Client: Which surface does my antibody Fv cover on its target, a pyridoxamine 5'-phosphate oxidase N-terminal domain-containing protein from the Terrabacteria group?

The target is: MIDPTKPKDAHAEERLRTDQIAWIGTVRPDGRPHLVPIWFLWEGESVLFFSKEDQKIRNLTHNPRATLSLDDTKFGGDVVLMEAEAELLARPSAEVVPPAYFEKYAAGIEGLGMTPEEMTATYRQAVRLRPTRFVSW

The starting design is: VH: EVKLQESGGGLVQPGGSMKLSCVASGFDISESAMSWVRQSPEKGLEWVAEIESYLDDYATHYAESVKGKFIISRDDSKSRLYLQMNSLRAEDTGIYYCVLPPPFFSNENYWGQGTSVTVSS VL: DIQLTQSPAFMAASPGEKVTITCSVSSSDGSYAMHWYQQKSETSPKPWIYGSRKLASGVPVRFSGSGSGTSYSLTISSMEAEDAATYYCQQITDYPWTFGGGTKLEIK

Co-folded model of the target and the binder:
């Protein structure tokens, strides 16, 4: 999938570690696409994110196929895309969240006026995206 | 300037029906959830209902006390939020506020000035 | 539904006194995102504290929020006459977004 010996793939993986915002594409039961931003953590082979039980979660319950794109494309010249299969984790976000997630989003969580524990209690559905196809340039 | 203005309140007999409206100006409501909150001297503030945006397929949520009696809806083309209230009882008396809850990355929320509903014989 | 119990229901404070208003979650372990509102007579509630501790725009720094688990508080370090109002907590973690019963704060 990602091959860290390829410079292009090493760059894409570094962006997955550091970039703050990705867009997730999901499919509604009637086939209409849905696209919204998420916070996420790259776990080396998968993407972890936390959500309220909103439309993206309802879509993934019906159809686990998703797409993901990093937000910043550097004028279209630096792009990271994936197709993925979603797993809606049975354990709540508070039991799954690694410390690295809180380190990555410390400023964002403070901006919500929340503690890390309040944030994971509010966004209690953990989702793991397992890439099935990876494109970068 | 963001502005929310409720209307449609008034006096109604027990068992009656009433439809509240809220008009929004100064922003595009089509991408935001919208809520109704009511207030009475006896119960204080009480969240009533919420309708999600077009992006979330207008999914609705209700307080247990109004489930099956009230219907929240919206018309984004007119920048309006509605609350159809049926089978009204004295405990539904109060001031009804239209509320724009904050988006995921912001703490801004906005409240209207409220419309008064009195359920009394 | 998550029940929020505010205490005291009523209090009066002299100018300069420290005021603490509490909001307790009566039925559950866990953490809650808690909002606070100030309401003065014949006006709509105003956002006051977000997510348990962040002050809304324009709120004086003498206000603070704190708490975790099932106990949250709003504190005024030094009471001023303009702080007389009713204060409400609201949890925004579980539907429905329940409110506390309110605390009416008066100036002596």

Consultant: With each chain numbered sequentially, heavy-chain CDR-H2 meets a basic patch formed by target Arg28, Arg32 and Arg58, while two CDR-H3 phenylalanines rest on target Trp39. The light chain covers the target's stretch from Gly111 to Arg124, including acidic Glu117 and Glu118. All structures and binding changes here are computed from modelled interfaces, not measured.

Client: Is the light-chain R53S mutant going to bind the target worse?

Consultant: Yes, it is predicted to bind worse. This CDR-L2 arginine lightly brushes target Gly113, Met114, Thr115 and Glu118. The serine mutant has no reliable pose, but losing a positive charge near Glu118 is a plausible cost.

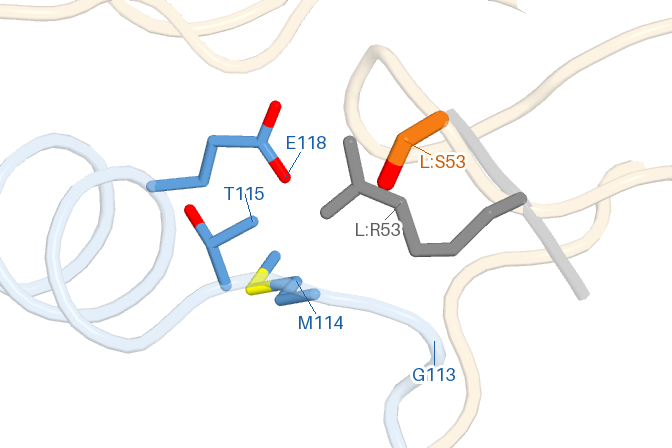
Light-chain R53S, with the old side chain gray, the new one orange, and target Gly113, Met114, Thr115 and Glu118 blue. These views use one predicted model apiece and draw its polar contacts as dashes; the discussion ignores those that don't recur across predictions.

Client: Tell me if heavy-chain L55A compromises binding.

Consultant: No, predicted binding is intact. This CDR-H2 residue hydrogen-bonds to target Arg28 and His34 through its backbone, which alanine also does. Heavy-chain Phe105 picks up packing on target Ile21, but with no overall gain the leucine stays.

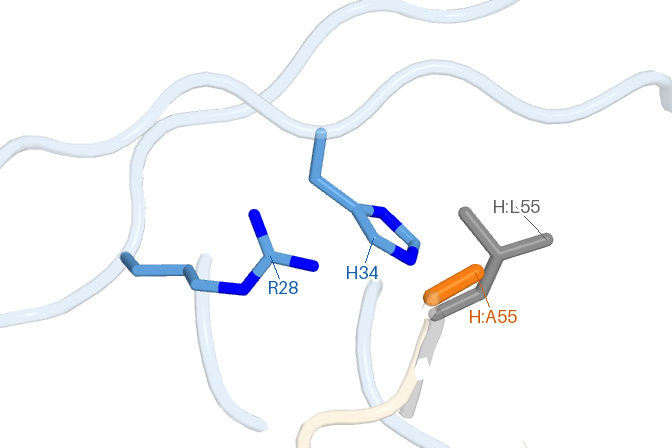
Heavy-chain L55A beside target Arg28 and His34.

Client: What does heavy-chain N107S do to the strength of the complex?

Consultant: Nothing notable in the prediction. The CDR-H3 asparagine rests against target Leu112, whereas serine hydrogen-bonds to that residue's backbone, apparently an even trade.

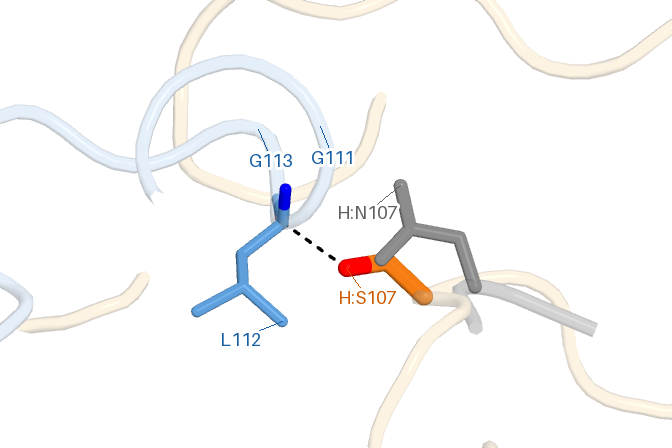
Heavy-chain N107S with target Gly111, Leu112 and Gly113.

Client: Is the light-chain R53N mutant going to bind worse?

Consultant: Yes, predicted binding falls below that of the starting design, still the running best. The mutant cannot be placed with confidence. Like serine, asparagine is shorter and neutral, so polarity alone seems a poor substitute for arginine's reach and charge near target Glu118.

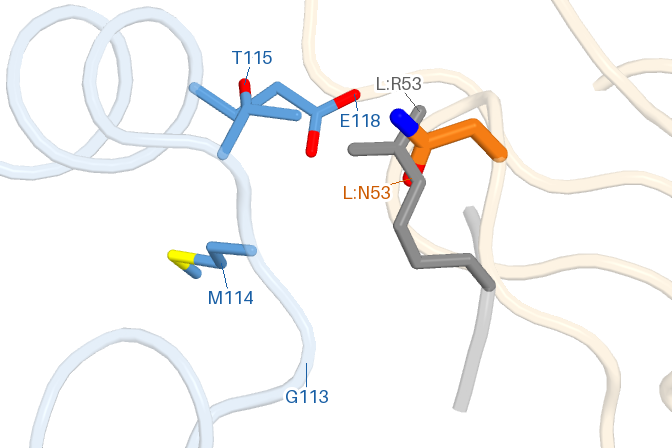
Light-chain R53N with target Gly113, Met114, Thr115 and Glu118.

Client: Tell me if heavy-chain D56K compromises binding.

Consultant: Yes, modelled binding is compromised. The CDR-H2 aspartate lies against target Gln55 and hydrogen-bonds to its backbone, while its own backbone bonds to target Arg58. It also sits near the like charge of target Asp54, which lysine might seem to suit. Yet no dependable pose emerges, and perhaps the long side chain fits poorly.

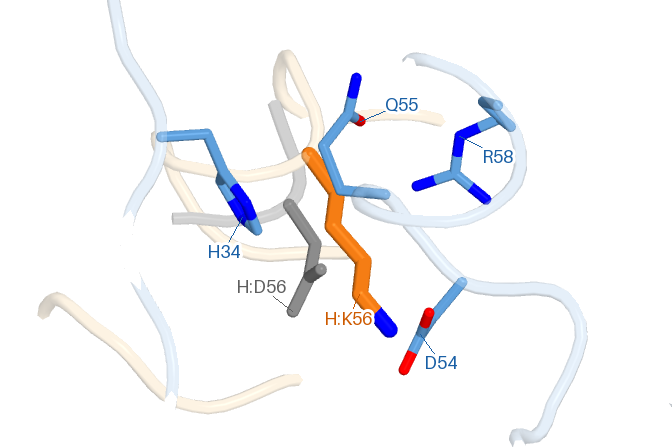
Heavy-chain D56K laid onto the earlier design's pose, with target His34, Asp54, Gln55 and Arg58.

Client: What does light-chain G51R do to the strength of the complex?

Consultant: It is predicted to weaken it. This CDR-L2 glycine just grazes target Leu112, Gly113, Met114 and Glu118. The mutant's arrangement is uncertain, but there may be too little room for arginine, even with an acid nearby.

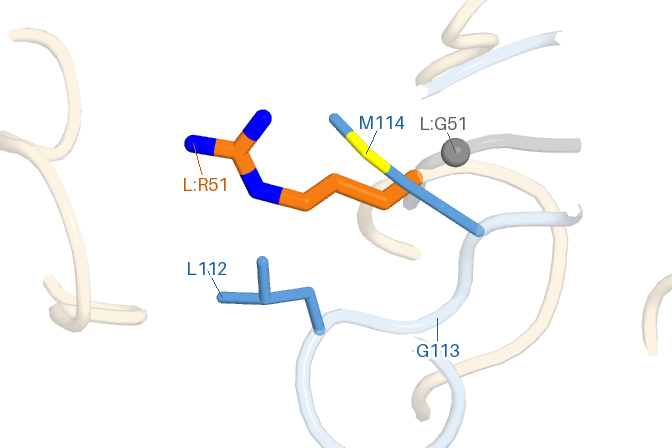
Light-chain G51R beside target Leu112, Gly113 and Met114.

Client: Will the light-chain S31D mutant bind the target worse?

Consultant: Yes, worse in the model. The CDR-L1 serine sits against target Glu117 and Glu118. Adding a third acid to that pair probably causes repulsion, although there is no trustworthy pose to confirm it.

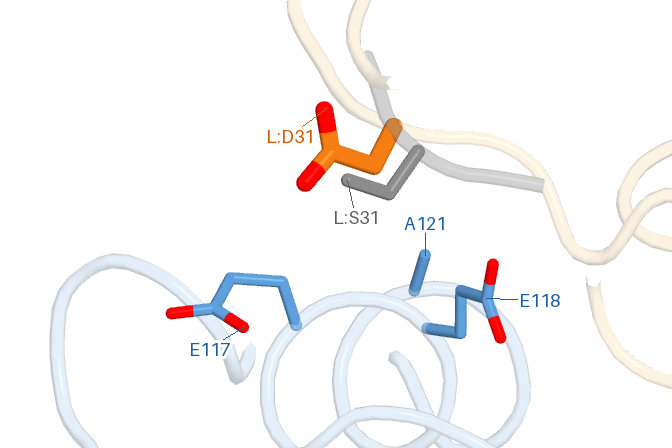
Light-chain S31D with target Glu117, Glu118 and Ala121.

Client: Tell me whether heavy-chain D56T compromises binding.

Consultant: Yes, it is expected to, and the mutant's pose is unresolved. Threonine removes the negative charge near target Asp54, but its branched side chain may fit badly where aspartate meets target Gln55.

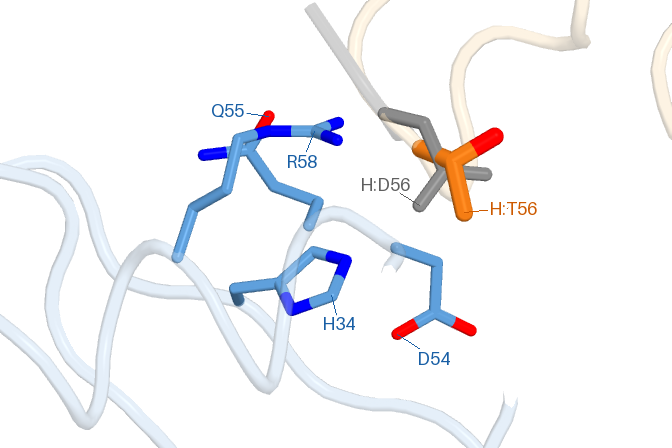
Heavy-chain D56T with target His34, Asp54, Gln55 and Arg58.

Client: How does light-chain G51S affect the strength of the complex?

Consultant: It weakens the modelled complex and leaves no convincing pose. Since even small serine does worse than glycine, I infer that the approach to target Leu112 through Met114 leaves little space for a side chain.

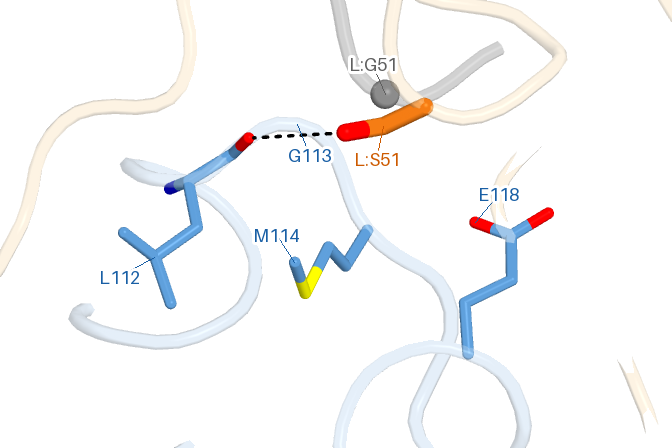
Light-chain G51S near target Leu112, Gly113, Met114 and Glu118.

Client: Is the light-chain D94Q mutant going to bind worse?

Consultant: No, it is predicted to bind about equally. The CDR-L3 aspartate forms a salt bridge with target Arg124, which glutamine only skims. That bridge seems to contribute little overall, perhaps because water competes for both charges. The starting design remains the running best.

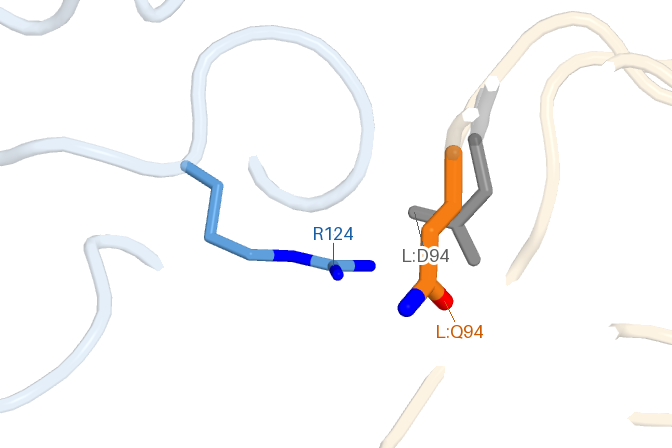
Light-chain D94Q beside target Arg124.

Client: Tell me if heavy-chain D56G compromises binding.

Consultant: It doesn't; it strengthens predicted binding, and this mutant becomes the running best. Glycine keeps the backbone hydrogen bond to target Arg58, sheds the charge near target Asp54 and gives up the contacts with target Gln55. Elsewhere, light-chain Thr93 gains a hydrogen bond to target Thr122 and another from its backbone to target Arg124. Heavy-chain Asp57 loses its bond to target Gln55, and light-chain Lys54 its packing on target Gly113. Lysine and threonine also remove the acid yet fare worse, so glycine's small size or backbone freedom probably matters.

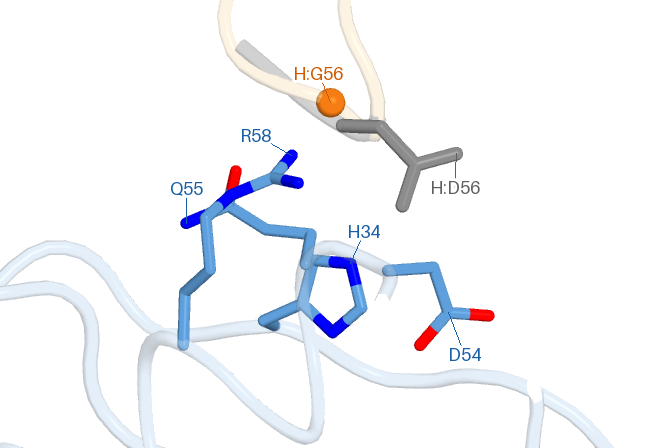
Heavy-chain D56G with target His34, Asp54, Gln55 and Arg58.

Client: On that background, what does heavy-chain N107H do to the strength of the complex?

Consultant: Nothing notable is predicted. In the running best, the asparagine makes only glancing contact with target Gly111 and Leu112. Histidine's ring settles against Leu112, but light-chain Thr93 loses its bond to target Thr122, and the two changes may cancel.

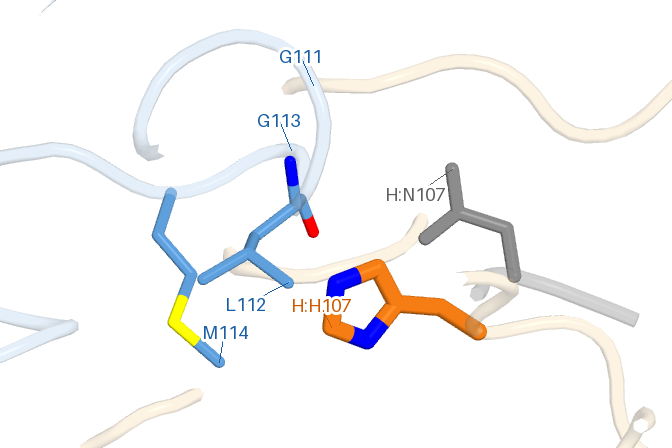
Heavy-chain N107H with target Gly111, Leu112, Gly113 and Met114.

Client: Is the light-chain G51L mutant going to bind the target worse?

Consultant: Yes, far worse by prediction, with no credible pose. Leucine might seem a good partner for target Leu112 and Met114, which the glycine scarcely reaches. But charged, polar and hydrophobic replacements all lose here, suggesting a need for glycine's compactness or backbone shape.

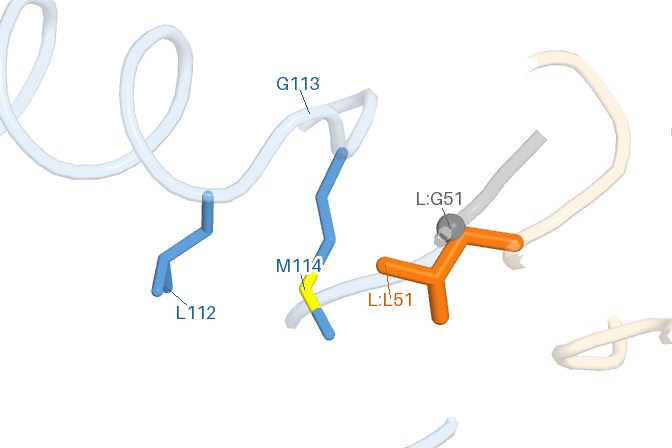
Light-chain G51L beside target Leu112, Gly113 and Met114.

Client: Tell me if light-chain W97Y compromises binding.

Consultant: No, computed binding is intact. Neither aromatic residue makes lasting contact with the target from this CDR-L3 position. Light-chain Thr93 loses its hydrogen bonds to target Thr122 and Arg124 at no evident cost, so those bonds may not be decisive.

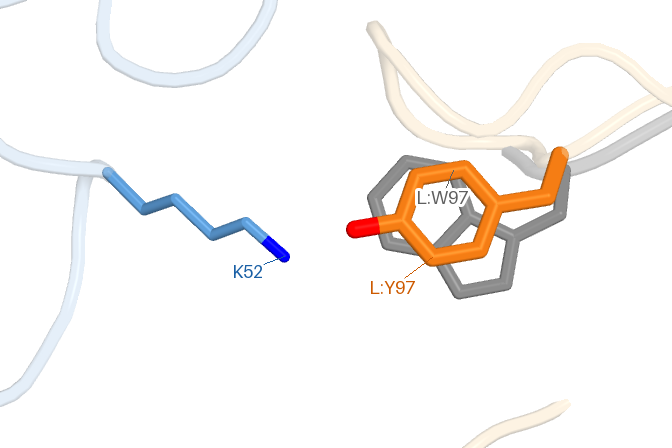
Light-chain W97Y with target Lys52.

Client: What does light-chain T93R do to the strength of the complex?

Consultant: It weakens it in the prediction. The CDR-L3 threonine packs against target Ala121 and bonds to target Thr122 and Arg124. Arginine lies against Ala121 and Thr122, but loses both bonds and brings a positive charge close to Arg124. That repulsion is a likely cause, and added packing of light-chain Ala33 on target Met114 does not compensate.

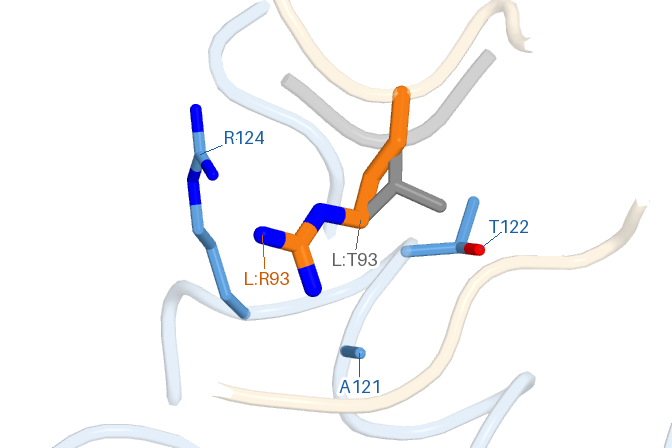
Light-chain T93R with target Ala121, Thr122 and Arg124.

Client: Will the heavy-chain N107L mutant bind worse?

Consultant: No, about equally in the model. Leucine replaces asparagine's faint contacts with packing against target Leu112 and Met114. The hydrophobic match is sensible but brings no clear advantage, so the edit is not carried forward.

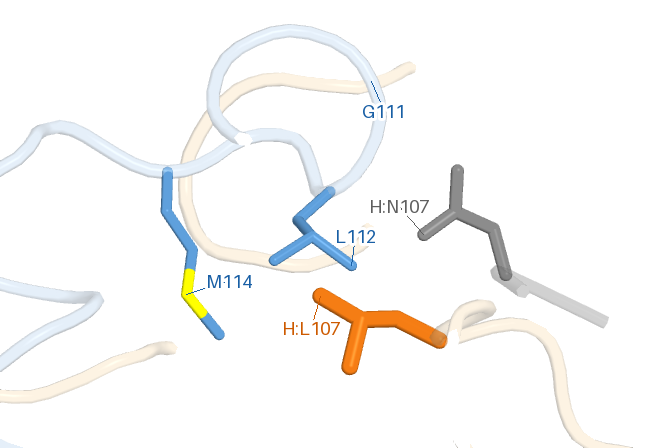
Heavy-chain N107L near target Gly111, Leu112 and Met114.

Client: Tell me if heavy-chain P101S compromises binding.

Consultant: It doesn't; it greatly strengthens predicted binding and joins the running best. Neither proline nor serine holds a steady contact with the target from this CDR-H3 position. Further along the loop, however, heavy-chain Phe104 gains packing on target Val36, and heavy-chain Phe105 on target Pro37 and Ile38. Removing a rigid proline may let the loop seat both rings better on that hydrophobic strand.

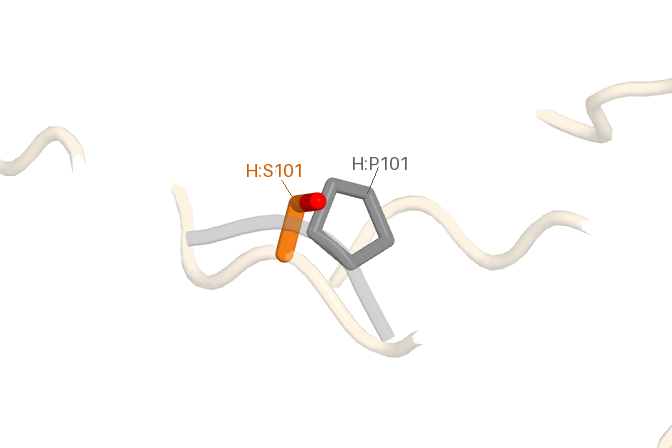
Heavy-chain P101S, with no target residue near enough to be drawn.

Client: Which design comes out best overall?

Consultant: The one carrying heavy-chain D56G and P101S. It is predicted to bind far better than the start, with moderate confidence in its modelled interface.

Its sequence is: VH: EVKLQESGGGLVQPGGSMKLSCVASGFDISESAMSWVRQSPEKGLEWVAEIESYLGDYATHYAESVKGKFIISRDDSKSRLYLQMNSLRAEDTGIYYCVLSPPFFSNENYWGQGTSVTVSS VL: DIQLTQSPAFMAASPGEKVTITCSVSSSDGSYAMHWYQQKSETSPKPWIYGSRKLASGVPVRFSGSGSGTSYSLTISSMEAEDAATYYCQQITDYPWTFGGGTKLEIK

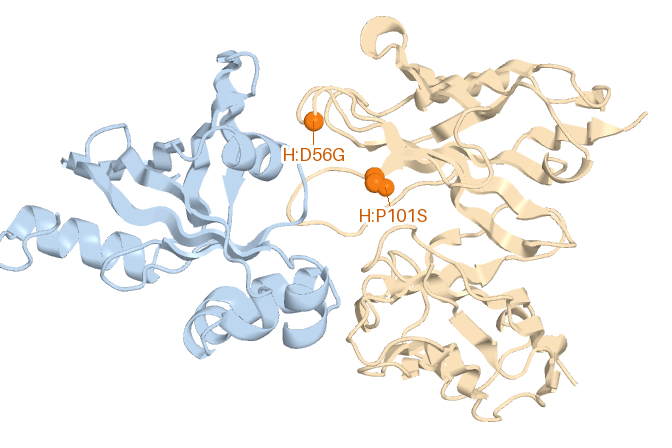
The whole final complex, with the target pale blue, the binder pale orange and the side chains that differ from the start as orange spheres.

Client: So what does this target want from a binder?

Consultant: The best predicted interface places aromatic heavy-chain Phe104 and Phe105 on target Ile21 and Val36 through Trp39, with serine favored over proline at heavy-chain position 101. Acids meet the basic patch: heavy-chain Glu52 pairs with target Arg58, and heavy-chain Asp57 with target Arg28 and Arg32. The case for those rings and acids rests on contacts alone, since no edit tests them. At heavy-chain position 56, the predictions favor glycine over aspartate, and either over lysine or threonine.

On the light chain, they favor glycine at 51, neutral serine at 31, threonine at 93 and arginine at 53, which forms a salt bridge with target Glu118 in the final model. Heavy-chain positions 55 and 107 and light-chain positions 94 and 97 tolerate the replacements tried. The predictions argue against adding a side chain at light-chain 51, trading light-chain Arg53 for a short neutral residue, or putting like charges beside target Glu117, Glu118 or Arg124.